Designing a minibinder for a Methanocella ferredoxin

A tyrosine, with its broad ring and polar tip, sits between a leucine and a histidine in a loop of our target, a 2Fe-2S Rieske-type ferredoxin from Methanocella. That loop and the methionine-bearing strands beside it form the site considered here for a helical minibinder of 70 residues. Every structure and binding outcome below is computed rather than measured.

Target sequence: MVYTKVAKTADIQPGTIKGFVIDGKKIAVANVDGQFFSIEDSCPHQKQPLSQGMMMGNVVMCLYHGYRVDLTTGESLNTANERVKTYPAKVEGDDILIDV

Starting binder: SAYREALDEIKNLFKTLLPKFYEKQKDVIDSFFNFVKSSEKEFSKKEQRQIIAFALKKLNEALEEARANQ

Predicted complex (target, then binder):
Amino acid sequence: MVYTKVAKTADIQPGTIKGFVIDGKKIAVANVDGQFFSIEDSCPHQKQPLSQGMMMGNVVMCLYHGYRVDLTTGESLNTANERVKTYPAKVEGDDILIDV
Amino acid sequence: SAYREALDEIKNLFKTLLPKFYEKQKDVIDSFFNFVKSSEKEFSKKEQRQIIAFALKKLNEALEEARANQ
Repeated sequence: MVYTKVAKTADIQPGTIKGFVIDGKKIAVANVDGQFFSIEDSCPHQKQPLSQGMMMGNVVMCLYHGYRVDLTTGESLNTANERVKTYPAKVEGDDILIDV
Repeated sequence: SAYREALDEIKNLFKTLLPKFYEKQKDVIDSFFNFVKSSEKEFSKKEQRQIIAFALKKLNEALEEARANQ
């Protein structure tokens, strides 16, 4: 369990999502109403980055074919029992830390 | 509808102002506009405004990147 600083909290405003590459992994970090969540930055169906999708509340929609993922759980809204990998995220001071 | 007309206008701006960027990203750009236009009835009016704002934001980001490469 190793937390890595990826950004400052100010770098990811509420309702936005940004993509990062950490230890060779593509990770999307979203600010959902002041709380930070991180998921694998790849749409399962088309390998498009979820970080380039559109946030609607706690959901991000991949813009290629409308695949939707709950950012707080990683669960697919399109396919039951399908989920995108999530990574624990926390804030220390104004630093966002992700357990990759 | 005004929603579809705004989206058509924004797509045309990608094509006219950023033709090389559009051709490089054609599949992604076309898929986005086709999906959000064909799904108009599935979005609330608030969500429709958010989709238009998102499309404009992406256009502006692409224009800024093109300007930075001069």

Each candidate makes one or more changes to the parent sequence, meaning the best binder so far.

Binder Lys58 lies in helix 3 and has no assignable contacts, since the starting design cannot be placed reliably on the target. Does p.Lys58Arg weaken binding? No, it is predicted to strengthen it, and the change is kept. Arg58 forms a hydrogen bond to target Tyr64. Arginine offers more hydrogen-bonding directions than lysine, which may help the binder settle into position.

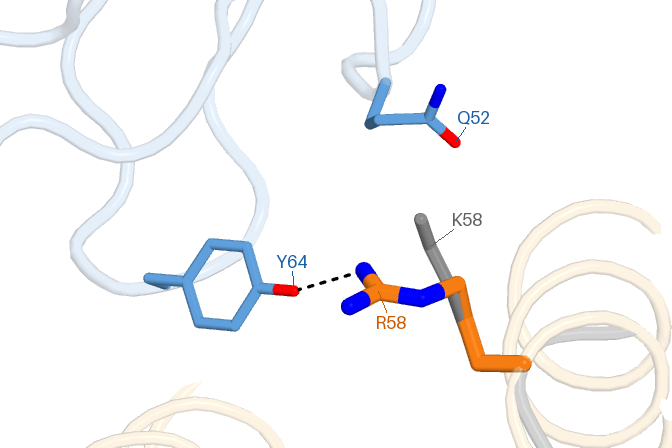
The p.Lys58Arg change near target Gln52 and Tyr64, with the old binder laid onto the new pose, the old side chain gray, the new one orange and target residues blue. Each close-up shows one of several predicted models, with close polar atoms joined by dashes; the discussion ignores those that don't recur across predictions.

Binder Glu47 and Gln50, in helix 3, both rest against target Met54. May I ask whether p.Glu47Gln + p.Gln50Phe loosens the binder's hold? No, the predicted hold becomes firmer, and both changes carry forward. Gln47 still meets target Met54, while Phe50 covers target Gly53, Met54 and Leu63. Binder Val28 loses its contact with target Gln48. The ring plausibly suits this nonpolar patch, though neither change is tested alone.

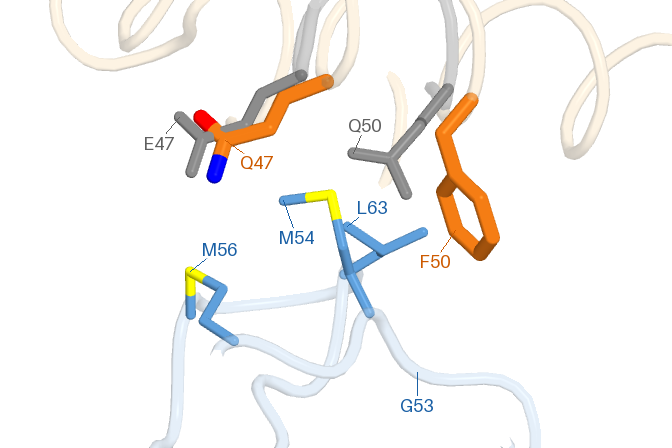
The p.Glu47Gln + p.Gln50Phe changes beside target Gly53, Met54, Met56 and Leu63.

In helix 2, binder Ser31 makes hydrogen bonds to target His65 and the backbone of target Tyr64. So, p.Ser31Asn: good idea or bad idea for binding? A bad idea here, as predicted binding drops, and the parent sequence stays. Asn31 lies against target His65 with neither hydrogen bond, a loss that may matter in this particular sequence.

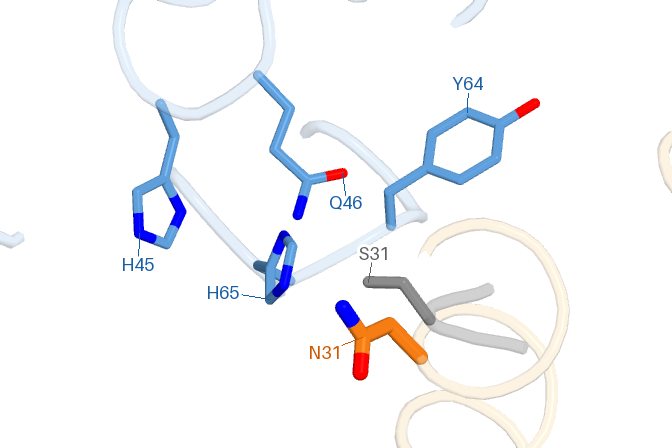
The p.Ser31Asn change beside target His45, Gln46, Tyr64 and His65.

Binder Phe35, in helix 2, touches target Met61, Leu63, Tyr64, His65 and Gly66, while binder Arg58 now hydrogen-bonds to target Gln52. Could you say whether the binder attaches better after p.Phe35Tyr + p.Arg58Gln? No, it is predicted to attach far less well, and the pair is dropped. No dependable arrangement of the complex emerges. The added hydroxyl may crowd the site, or glutamine may lack arginine's reach.

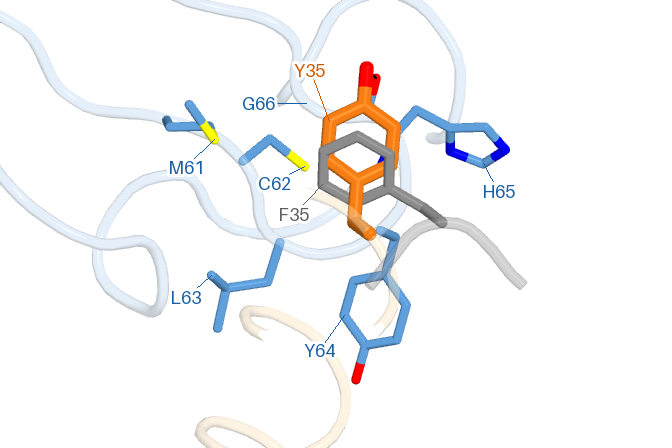
The p.Phe35Tyr change among target Met61, Cys62, Leu63, Tyr64, His65 and Gly66.

Binder Glu9, in helix 1, makes no consistent contact with the target. Does p.Glu9Lys weaken binding? Yes, greatly, according to the prediction, so Glu9 stays. The binder's position becomes uncertain, which the contacts do not explain. Reversing a charge might disturb the binder's own fold or its overall electrostatics.

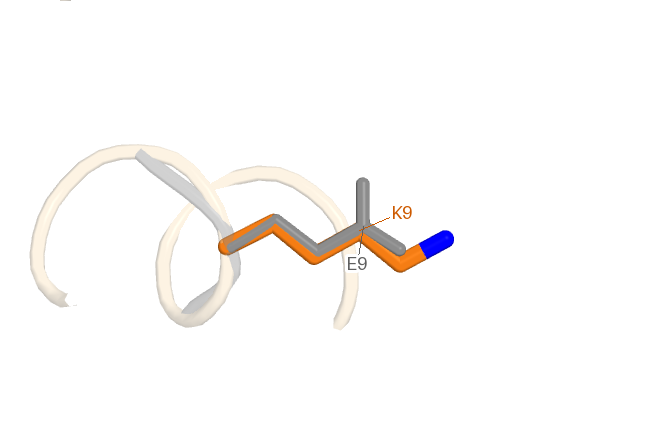
The p.Glu9Lys candidate laid onto the parent's pose, with no target residue close enough to draw.

The ring of binder Phe35 spans target Met61 and the stretch from Leu63 to Gly66. If you don't mind the question, does p.Phe35His reduce the binder's hold? Yes, the modelled hold is much reduced, and the change is discarded. The binder has no clear seat on the target. Histidine is also aromatic, but smaller and more polar, so this single change suggests that a ring alone is not enough.

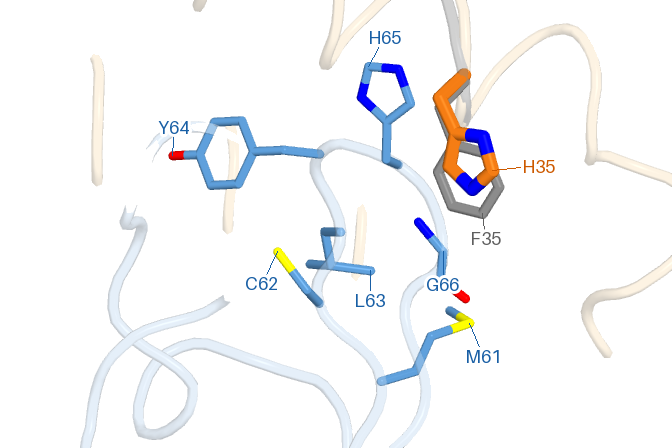
The p.Phe35His candidate laid onto the parent's pose, with target Met61, Cys62, Leu63, Tyr64, His65 and Gly66.

Binder Phe43, in the loop between helices 2 and 3, leans on target Met54 and Met61, and binder Gln47 shares that Met54. How about p.Phe43Val + p.Gln47Leu: good idea or bad? Bad, since predicted binding falls sharply, and neither is kept. No trustworthy placement is found. Valine may be too short to bridge the methionines, although the leucine could also contribute.

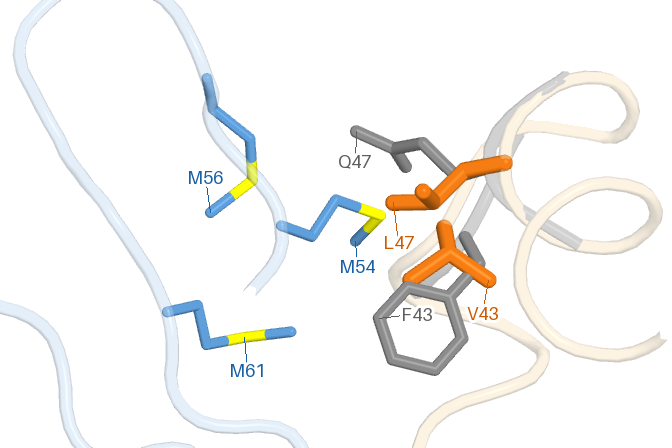
The p.Phe43Val + p.Gln47Leu candidate laid onto the parent's pose, with target Met54, Met56 and Met61.

Binder Glu42, in helix 2, has no regular target partner, whereas its neighbour Phe43 touches target Met54 and Met61. Would you kindly say whether p.Glu42Tyr + p.Phe43Tyr makes the binder attach better? No, computed attachment is far poorer, and the parent sequence stands. The complex is too uncertain to read contacts from. A hydroxyl may sit badly among the methionines, or losing the glutamate may be costly.

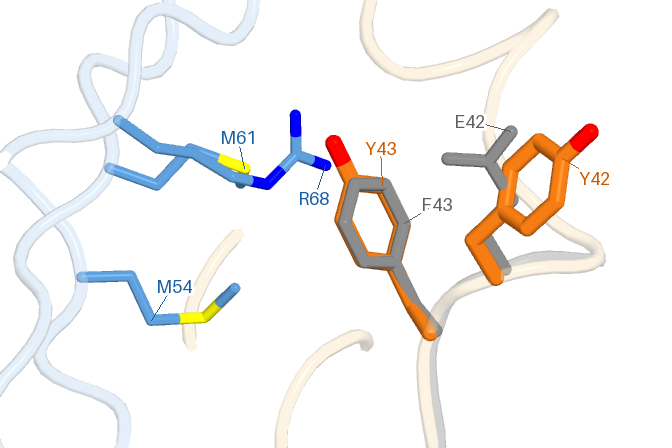
The p.Glu42Tyr + p.Phe43Tyr candidate laid onto the parent's pose, with target Met54, Met61 and Arg68.

Does p.Phe43Arg, which replaces only the binder ring lying on target Met54 and Met61, weaken binding? Yes, predicted binding is far weaker, and Phe43 is retained. The candidate finds no well-defined position. Methionine side chains make a pliable, largely nonpolar surface, which probably offers little compensation for drawing a charged group out of water.

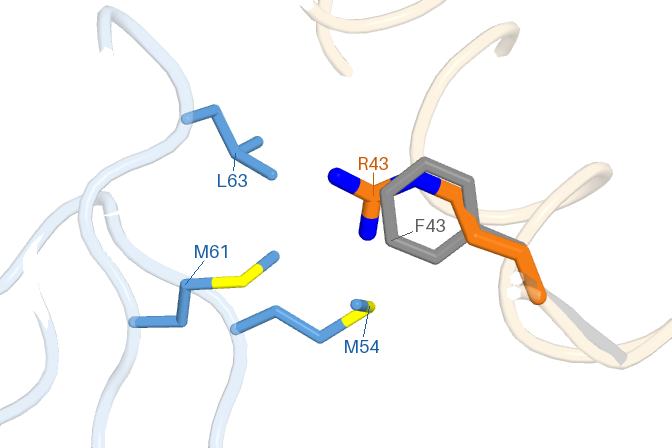
The p.Phe43Arg candidate laid onto the parent's pose, with target Met54, Met61 and Leu63.

In helix 2, binder Phe21 has no lasting target contact, and binder Phe32 presses on target Leu63 and Tyr64. Might I ask whether p.Phe21His + p.Phe32Met reduces the hold? No, the predicted hold becomes much firmer, and this candidate becomes the parent sequence. His21 likewise lacks a steady partner, and Met32 touches only target Tyr64. Elsewhere, binder Val36 now meets target Leu63, and binder Arg58 rests against target Gln52. Flexible methionine may let the helix seat better, but His21 could also act through the fold.

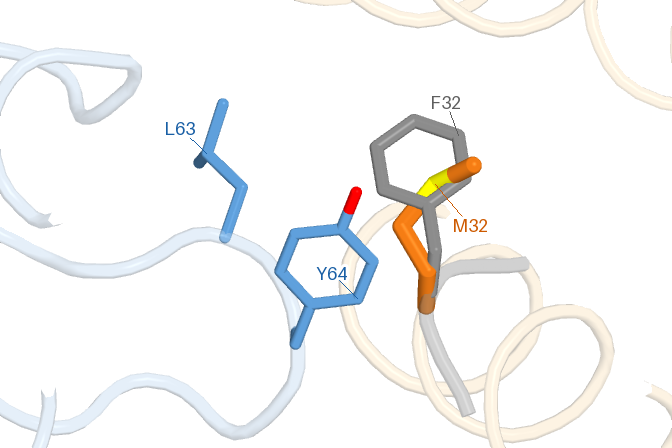
The p.Phe32Met change beside target Leu63 and Tyr64.

Binder Phe35 now contacts target Met61, Leu63, His65 and Gly66, and binder Phe50 covers target Gly53, Met54 and Leu63. Then p.Phe35Tyr + p.Phe50Asn: good or bad for binding? Bad, with a steep predicted drop, so both phenylalanines stay. The binder cannot be located with confidence. Each change adds polarity around target Leu63, which may be the trouble, but their effects cannot be separated.

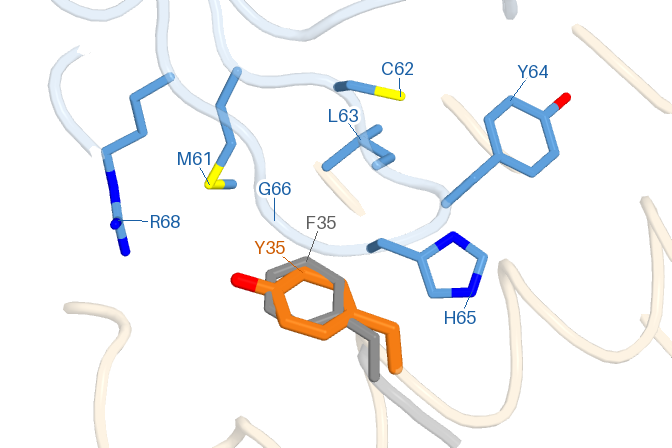
The p.Phe35Tyr change among target Met61, Cys62, Leu63, Tyr64, His65, Gly66 and Arg68.

Binder Ile51, in helix 3, touches target Met54 and Leu63, sharing the leucine with binder Phe35. Could you tell me whether the binder attaches better after p.Phe35Asp + p.Ile51Lys? No, it is expected to attach much less well, and the pair is set aside. No convincing complex results. Both changes put charges where nonpolar side chains meet the target, and burying either is likely to be costly.

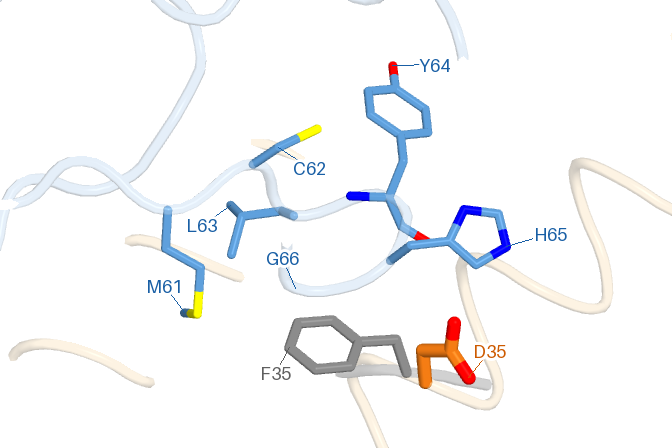
The p.Phe35Asp change, with the candidate laid onto the parent's pose, among target Met61, Cys62, Leu63, Tyr64, His65 and Gly66.

With binder Phe35 against target Met61, Leu63, His65 and Gly66, and binder Arg58 against target Gln52, does p.Phe35Asn + p.Arg58Lys weaken binding? Yes, by a wide predicted margin, and neither change is adopted. The placement is again unreliable. Both are plausible causes, since asparagine gives up the broad ring and lysine undoes an earlier gain.

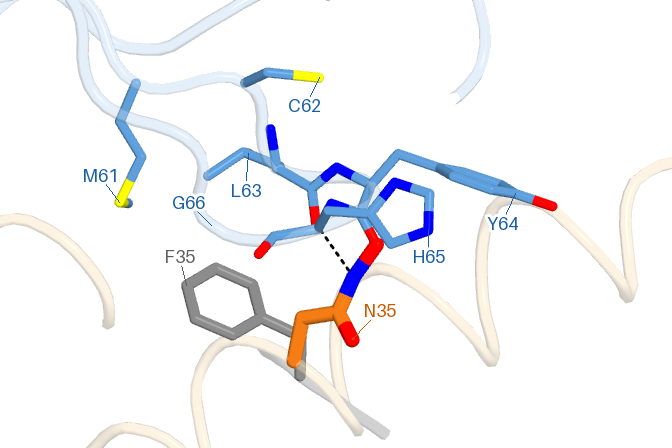
The p.Phe35Asn change among target Met61, Cys62, Leu63, Tyr64, His65 and Gly66.

Binder Phe43 still bridges target Met54 and Met61. Forgive my asking, but does p.Phe43Trp reduce the hold? No, the modelled hold is about the same, and the parent sequence keeps Phe43. Trp43 touches the same methionines, and binder Glu42 gains a salt bridge to target Arg68 with no evident net benefit. The site seems to have room for a larger, mostly nonpolar aromatic group.

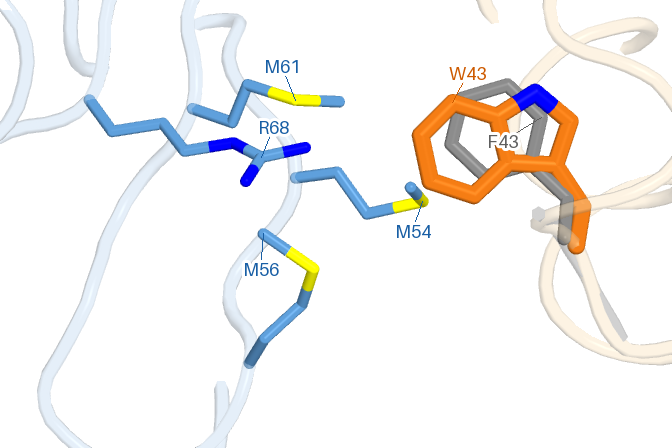
The p.Phe43Trp change beside target Met54, Met56, Met61 and Arg68.

Binder Met32 lies on target Tyr64, and binder Gln47 on target Met54. What about restoring their starting residues with p.Met32Phe + p.Gln47Glu: good idea or bad? Bad, as computed binding drops a long way, and the reversal is not kept. Phe32 touches target Leu63 and Tyr64, and Glu47 touches target Met54 and Met56. Binder Glu42 also gains a salt bridge to target Arg68, and binder Arg58 a hydrogen bond to target Gln52. These added contacts do not explain the decline. A rigid ring at 32 or a charge near the methionines might.

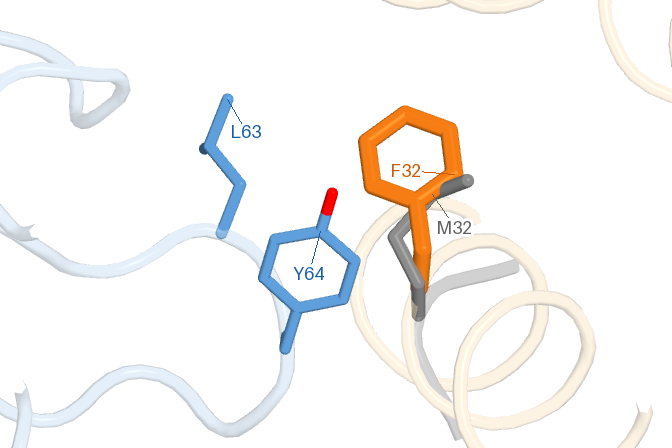
The p.Met32Phe change beside target Leu63 and Tyr64.

Binder Ser31 still hydrogen-bonds to target His65 and the backbone of target Tyr64. Would you say whether the current parent sequence attaches better after p.Ser31Asn? Yes, it is predicted to attach better, and the change is kept. Asn31 only grazes target Tyr64, so its contacts do not account for the gain. The same change is unfavorable before the binder acquires His21 and Met32, which suggests that its effect depends on how helix 2 is seated.

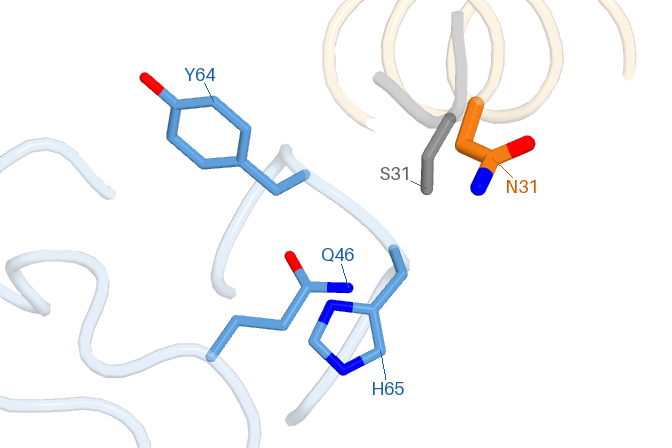
The p.Ser31Asn change beside target Gln46, Tyr64 and His65.

Binder Phe54, in helix 3, lies against target Gln52, Leu63 and Tyr64, while binder Phe43 covers target Met54 and Met61. Does p.Phe43Asn + p.Phe54Val weaken binding? Yes, the predicted loss is large, and both rings stay. The candidate has no settled position. Removing so much nonpolar surface probably leaves the site poorly covered, though each change's share is unknown.

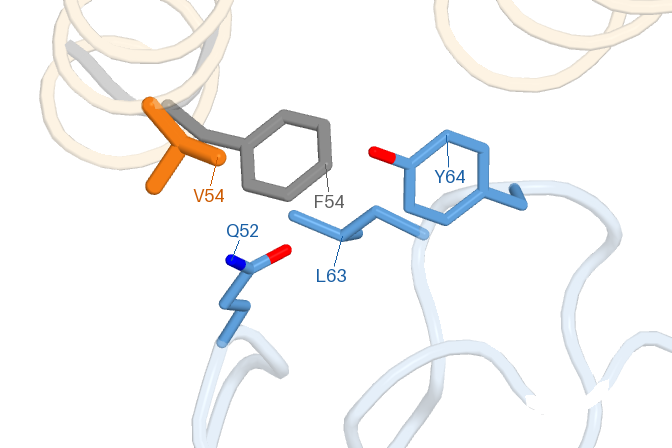
The p.Phe54Val change, with the candidate laid onto the parent's pose, beside target Gln52, Leu63 and Tyr64.

The best design overall carries p.Phe21His + p.Ser31Asn + p.Phe32Met + p.Glu47Gln + p.Gln50Phe + p.Lys58Arg. It is predicted to bind far better than the start, and its interface is modelled with confidence.

Final binder: SAYREALDEIKNLFKTLLPKHYEKQKDVIDNMFNFVKSSEKEFSKKQQRFIIAFALKRLNEALEEARANQ

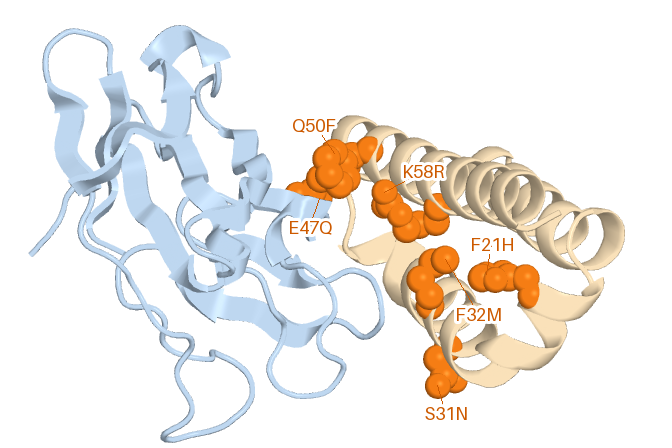
The whole final complex, with the target pale blue, the binder pale orange and side chains that differ from the start as orange spheres.

The predictions favor a binder that covers target Met54, Met61, Leu63 and Tyr64 with nonpolar side chains. Binder Phe35, Val36, Phe50, Ile51 and Phe54 gather around target Leu63, while binder Val28, Met32 and Phe54 meet target Tyr64. The clearest preferences in the binder come from single changes: phenylalanine over histidine at 35, phenylalanine or tryptophan at 43 across the methionines, and arginine over lysine at 58, which ends up beside target Gln52. Support for binder His21, Met32, Gln47, Phe50, Ile51 and Phe54 comes from paired changes, so their individual worth is less certain. Asparagine at 31 is favored only with His21 and Met32 present.

The predictions argue against small, polar or charged replacements in this nonpolar cluster, and against lysine at binder position 9, although it lies outside the interface. They favor a well-fitted nonpolar face on the target's leucine, tyrosine and methionines, and do not reliably reward extra hydrogen bonds or salt bridges around it.